A loop methionine of bacterial chloramphenicol acetyltransferase sits at the heart of this site, cradled by the framework, CDR1 and CDR3 of a nanobody. The structures and outcomes here all come from computer modelling, and none is a laboratory measurement.

Target: MKQSQETLFSKIDIESWERKEYFLHYYNDVRCTYSVTVNVDITEVYNRVKYQSLRLYPTLIWWIANTVNHFEFLRFNHDEDGNIGYYDEINPSFTFMPPNSEKFYVLWCEYDRSFKAFYDRCVEVMDIFNTSKMFPMLDMPRNCFDISSVPWIEFTSFNLNVFSTGTHLPPIFTTGELIKENGRVKLPFSLQVHHAVCDGYHAGQFFAYLQKFADKASDWMKH

Starting nanobody: QVQLQESGGGLVQAGGSLRLSCAASGSTSSILITGWYRQAPGKEREQVAGIRSDGDTSYADSVKGRFTISRDNDTVYLQMNSLKPEDTAVYYCAANVGIPGALHPTRLYWGQGTQVTVSS

That methionine is the target's Met137. Numbering runs sequentially along each chain, not by an antibody scheme. Every mutation is in the nanobody, and each mutant is built on and compared with the best design so far.

## Mutant 1

Problem: Gly50 and Arg52 in CDR2 lie against the target's Phe135. In CDR3, Gly101 grazes target His168 and Thr106 pairs backbones with target Met140. What does Gly50Glu + Arg52Gln + Gly101Ser + Thr106Trp do?

Solution: It ranks far worse, with no reliable binding mode. The larger residues at 50 and 106 may crowd the target's loop, but no single cause can be isolated.

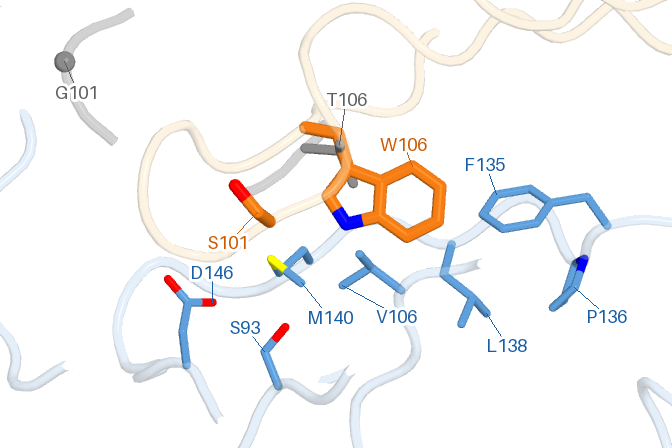
Thr106Trp and Gly101Ser near target Leu138, Met140 and Asp146, with old side chains gray, new ones orange and target residues blue. Each close-up shows one of several predicted models, with close polar atoms joined by dashes; only those that persist from model to model count as bonds in the text.

## Mutant 2

Problem: Leu108 in CDR3 rests on the target's Met137 and Asp139, and His104 on target Val106. Tyr59 and Gly101 make only glancing contact. How does Tyr59Phe + Gly101Ser + His104Val + Leu108Asp fare?

Solution: It is predicted to be very harmful, and the model cannot place it confidently. Asp108 would put negative charge beside target Asp139, one plausible cause.

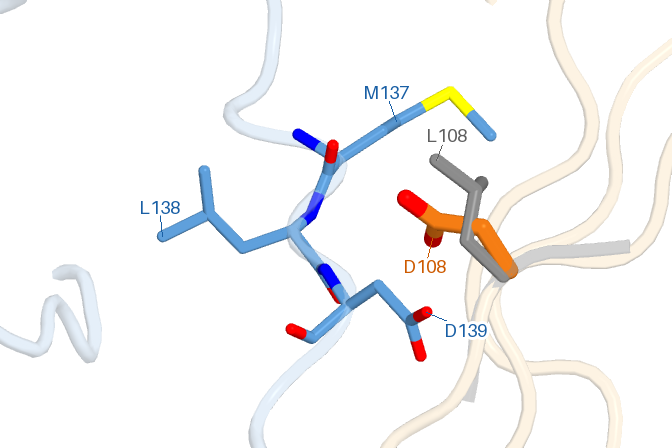
Leu108Asp, overlaid on the earlier pose, beside target Met137 and Asp139.

## Mutant 3

Problem: Thr57 in CDR2 brushes target Phe135, while Leu108 covers target Met137. What follows from Thr57Ser + Leu108Phe?

Solution: The mutant ranks much worse and has no trustworthy pose. The change at 57 is mild, so the likelier problem is a rigid ring that fits poorly in leucine's place.

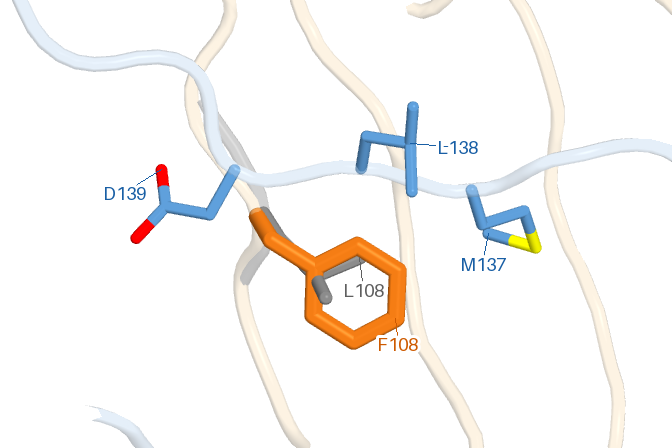
Leu108Phe, overlaid on the earlier pose, beside target Met137 and Asp139.

## Mutant 4

Problem: Gly101 skims target His168, and Leu108 lies against target Met137 and Asp139. What about Gly101Ser + Leu108Glu?

Solution: Predicted binding diminishes sharply, again without a dependable pose. Repulsion from target Asp139 is plausible, though Gly101Ser also appears in mutants 1 and 2 and may share the blame.

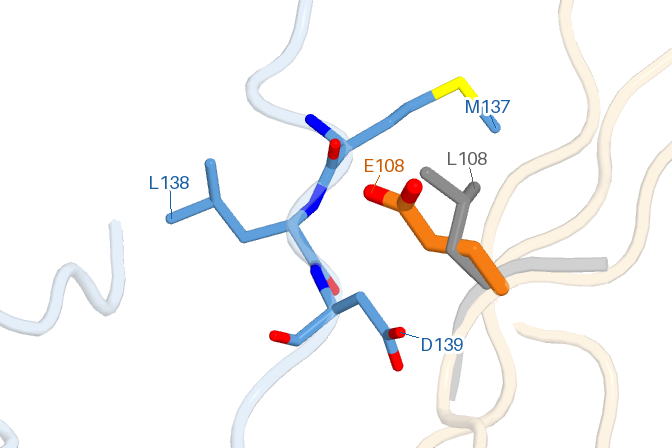
Leu108Glu, overlaid on the earlier pose, beside target Met137 and Asp139.

## Mutant 5

Problem: Ile33 in CDR1 bridges the target's Phe135 and Met137, with Gly50 close by. How does Ile33Thr + Gly50Ser compare?

Solution: It ranks worse. Thr33 keeps Met137 but loses Phe135, and Ser50 makes only slight contact. The lost hydrophobic packing may outweigh a new salt bridge from nanobody Asp54 to target Lys103.

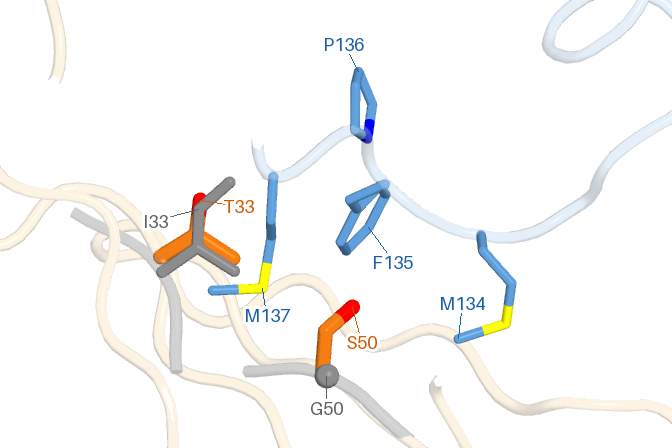
Ile33Thr and Gly50Ser near target Phe135 and Met137.

## Mutant 6

Problem: Ile33, Gly50 and Ser58 surround target Phe135. CDR3's Leu103 nestles among the target's Asp146, Leu160, Val162 and Ile172. What does Ile33Leu + Gly50Ser + Ser58Phe + Leu103Ile do?

Solution: It is predicted to be strongly harmful, and no convincing complex emerges. Added bulk around Phe135 could be responsible, as could either reshaped aliphatic side chain.

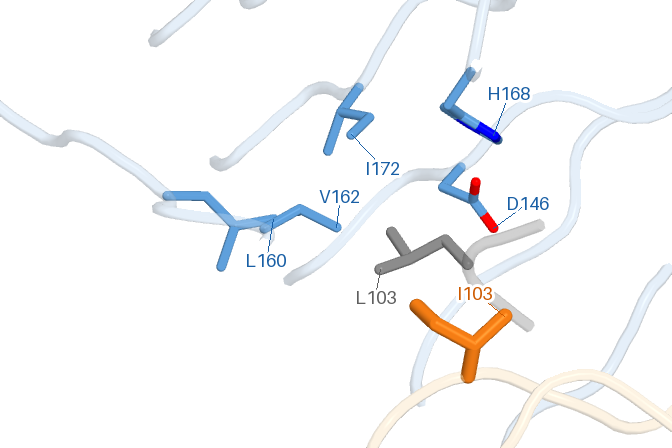
Leu103Ile, overlaid on the earlier pose, near target Leu160, Val162 and Ile172.

## Mutant 7

Problem: Ser58 lies on the target's Met134 and Phe135. In CDR3, Ile99 has no steady partner, Pro105 grazes target Met140, and Arg107 hydrogen-bonds to Met140's backbone near the like-charged target Arg142. What comes of Ser58Ala + Ile99Leu + Pro105Gly + Arg107Lys?

Solution: It ranks better and becomes the best design so far. Ala58 keeps the packing without a hydroxyl, Leu99 and Gly105 brush Met140, and Lys107 forms a salt bridge with target Asp139. Relief from Arg142's charge may help, but the mutations share the credit.

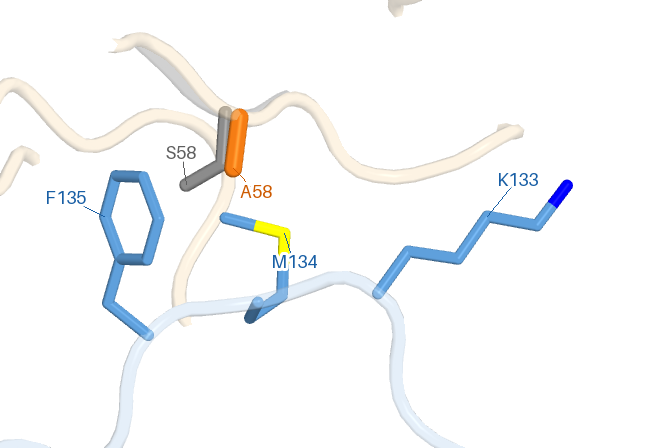
Ser58Ala beside target Met134 and Phe135.

## Mutant 8

Problem: Arg52 leans on target Phe135, close to target Lys103. Gly98 in CDR3 has no lasting contact. How does Arg52Glu + Gly98Pro fare?

Solution: The pair is predicted to boost binding and is carried forward. Glu52 still leans on Phe135, and both it and nanobody Asp54 now form salt bridges with Lys103. Turning repulsion into attraction is the likely reason, although Pro98, still without a partner, may stiffen CDR3.

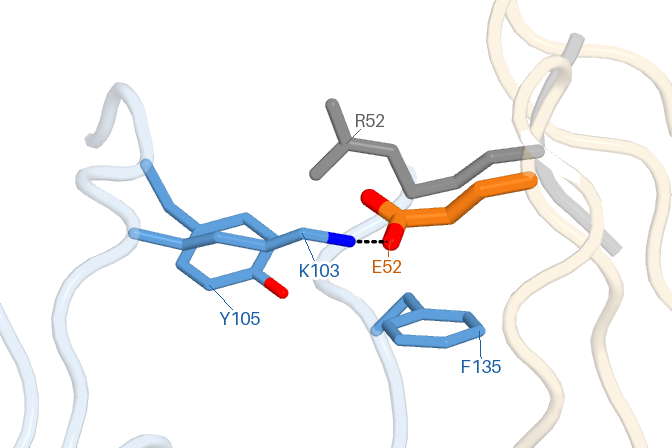
Arg52Glu with target Lys103, Tyr105 and Phe135.

## Mutant 9

Problem: Thr34 in CDR1 just reaches target Met137, which Leu108 covers. What is the effect of Thr34Ile + Leu108Ala?

Solution: It ranks far worse. Ala108 keeps the backbone hydrogen bond to target Asp139 but loses Met137, while Ile34 stays marginal. New contacts elsewhere, including nanobody Ala94 on Met137, apparently cannot replace leucine's packing.

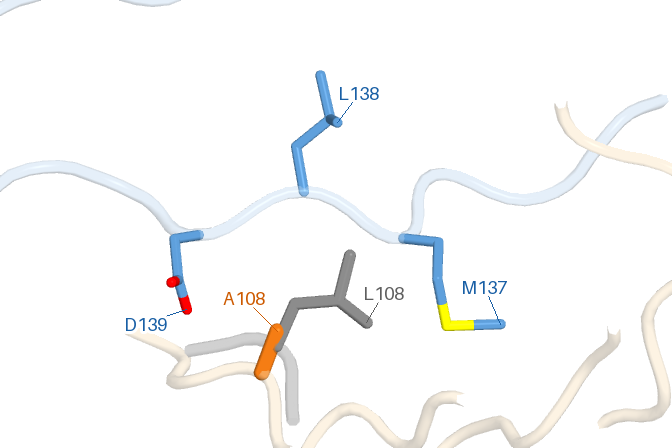
Leu108Ala beside target Met137 and Asp139.

## Mutant 10

Problem: Thr57 skims target Phe135, and Leu103 now rests on the target's Asp146 and Ile172. What does Thr57Gly + Leu103Tyr do?

Solution: It is predicted to be harmful. Tyr103 adds a contact with target Leu160, but Gly57 loses touch and nanobody Asp56 loses its salt bridge to target Lys103. Glycine may loosen CDR2, or the tyrosine may shift the pose.

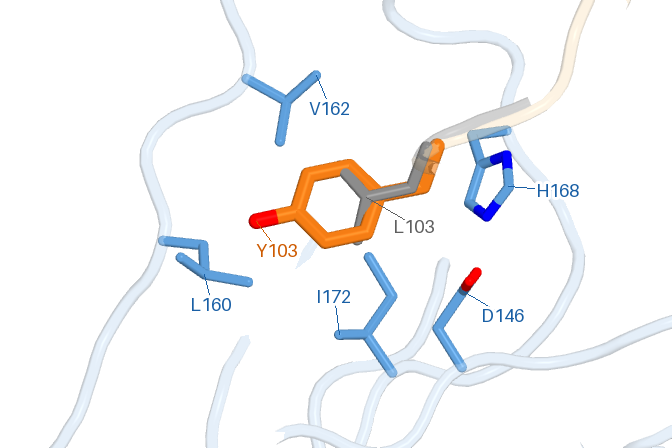
Leu103Tyr near target Asp146, Leu160 and Ile172.

## Mutant 11

Problem: In CDR2, Ile51 grazes target Phe135 and Asp56 pairs with target Lys103. How does Ile51His + Asp56Phe compare?

Solution: It ranks worse. His51 remains peripheral. Phe56 settles on Phe135, but the salt bridge goes, as does the hydrogen bond from nanobody Gln47 to Phe135's backbone. Aromatic packing seems a poor exchange for these polar contacts.

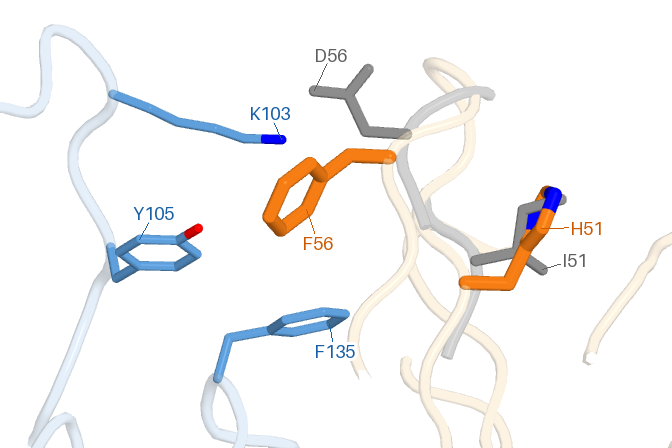
Asp56Phe and Ile51His near target Lys103 and Phe135.

## Mutant 12

Problem: Ile51 and Lys107 now touch the target only lightly. Leu103 meets target Asp146 and Ile172, and Leu108 meets target Met137 and Asp139. What about Ile51Thr + Leu103Ile + Lys107Thr + Leu108Ile?

Solution: Predicted binding diminishes. Ile103 trades Asp146 for target Val162 and His168, Thr107 hydrogen-bonds to Asp139, and Ile108 also reaches target Leu138. These contacts do not explain the decline.

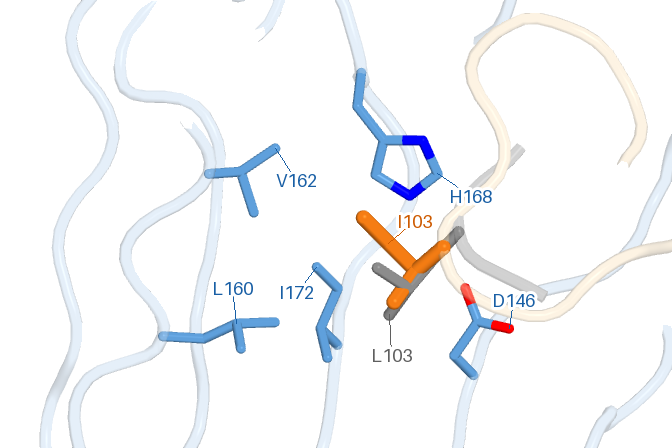
Leu103Ile near target Val162, His168 and Ile172.

## Mutant 13

Problem: Asp56 forms a salt bridge with target Lys103, and Gly105 brushes target Met140. What follows from Asp56Asn + Gly105Pro?

Solution: The mutant ranks worse. Asn56 only grazes Lys103, and Pro105 has no steady contact. Asparagine keeps aspartate's shape without its charge, which suggests that the charge matters, though the restored proline may contribute.

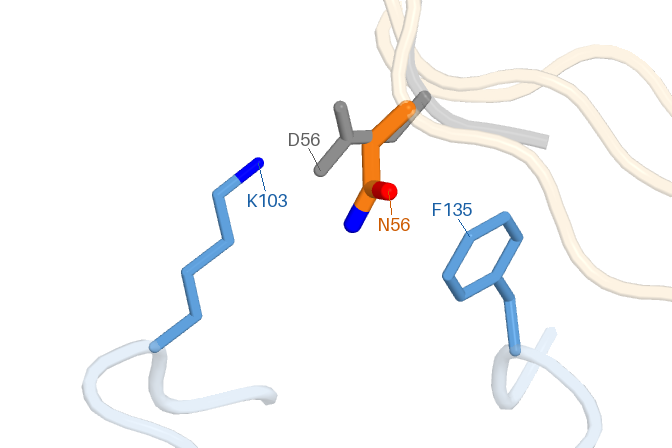
Asp56Asn near target Lys103 and Phe135.

## Mutant 14

Problem: Tyr59 in CDR2 skims target Met134. Thr106 hydrogen-bonds to the backbones of target Leu138 and Met140. How does Tyr59Lys + Thr106Leu fare?

Solution: It is predicted to be harmful. Lys59 remains marginal. Leu106 presses against both target residues and keeps the Met140 bond, but loses the one to Leu138, probably because it lacks threonine's hydroxyl.

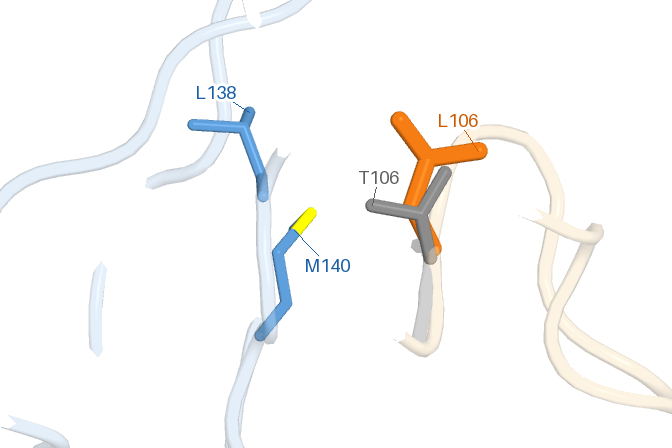
Thr106Leu beside target Leu138 and Met140.

## Mutant 15

Problem: In CDR3, Pro100 has no steady partner, and His104 rests on the target's Val106 and Asp146. What does Pro100Glu + His104Asn do?

Solution: It ranks better and becomes the best design so far. Glu100 hydrogen-bonds through its backbone to target Arg142, while Asn104 keeps Val106 and hydrogen-bonds to Asp146. Either new bond could explain the gain.

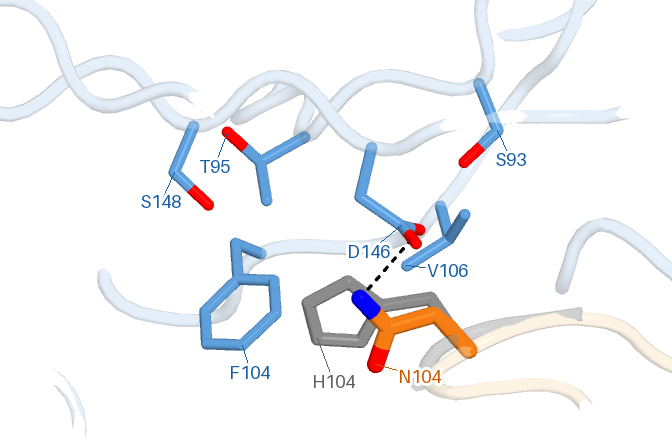
His104Asn near target Val106 and Asp146.

## Mutant 16

Problem: Gly35 in CDR1 lightly touches target Met137, and Gly50 the target's Met134 and Phe135. What is the effect of Gly35Ser + Gly50Thr?

Solution: It is predicted to diminish binding greatly. Neither new side chain packs well, and the nanobody's Tyr37, Glu52 and Ala58 lose Met137, Phe135 and Met134, respectively. The glycines probably leave room for the target's loop to sit close.

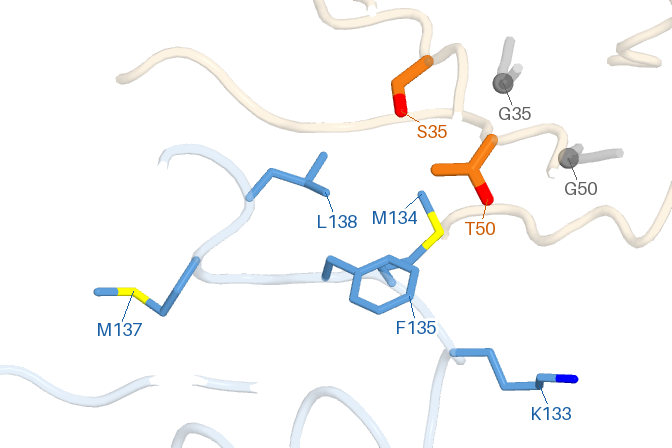
Gly50Thr and Gly35Ser near target Met134, Phe135 and Met137.

## Mutant 17

Problem: Asn104 touches target Val106 and hydrogen-bonds to target Asp146, while Lys107 grazes target Leu138 and Asp139. How does Asn104Pro + Lys107Arg compare?

Solution: It ranks far worse. Pro104 touches Asp146 but cannot donate a hydrogen bond, and it loses Val106. Nanobody Leu103 also leaves target Ile172. Since Arg107 stays peripheral, distortion of CDR3 by proline is the likelier cause.

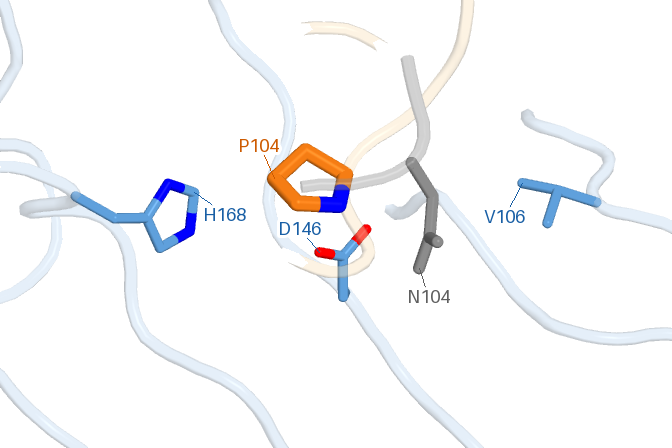
Asn104Pro near target Val106 and Asp146.

## What the target wants

Mutant 15 is the best overall. It ranks far better than the start, with a confidently predicted interface, and carries Arg52Glu + Ser58Ala + Gly98Pro + Ile99Leu + Pro100Glu + His104Asn + Pro105Gly + Arg107Lys.

Final nanobody: QVQLQESGGGLVQAGGSLRLSCAASGSTSSILITGWYRQAPGKEREQVAGIESDGDTAYADSVKGRFTISRDNDTVYLQMNSLKPEDTAVYYCAANVPLEGALNGTKLYWGQGTQVTVSS

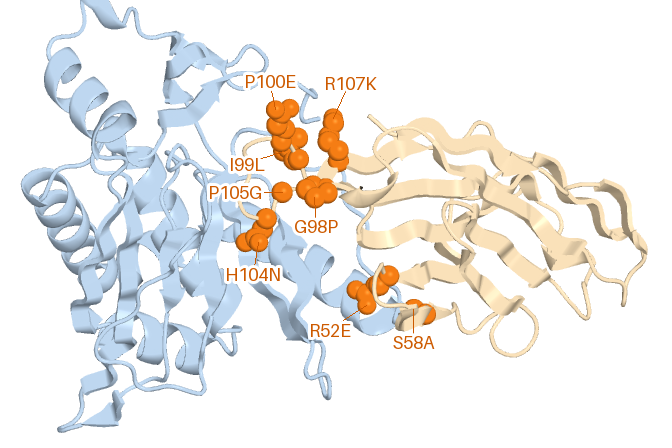
The final complex, with the target pale blue, the nanobody pale orange and the changed side chains as orange spheres.

The predictions favor close hydrophobic packing on the target's Met134, Phe135 and Met137. The nanobody supplies it through Ile33, Tyr37, Ala58 and Leu108, with glycines at 35 and 50 leaving room. Its Leu103 covers a separate patch at target Val162 and Ile172.

Around that core, they favor acidic residues at nanobody positions 52, 54 and 56, facing target Lys103. They also favor hydrogen bonds from Gln47, Asn96 and Thr106 to the backbone of the target's loop, and from Asn104 to target Asp146.

Because every mutant combines changes, the cautions are inferences. In the nanobody, the predictions argue against side chains at 35 and 50, positive charge at 52, loss of charge at 56, proline at 104, large hydrophobic residues at 106, and replacing leucine at 103 or 108.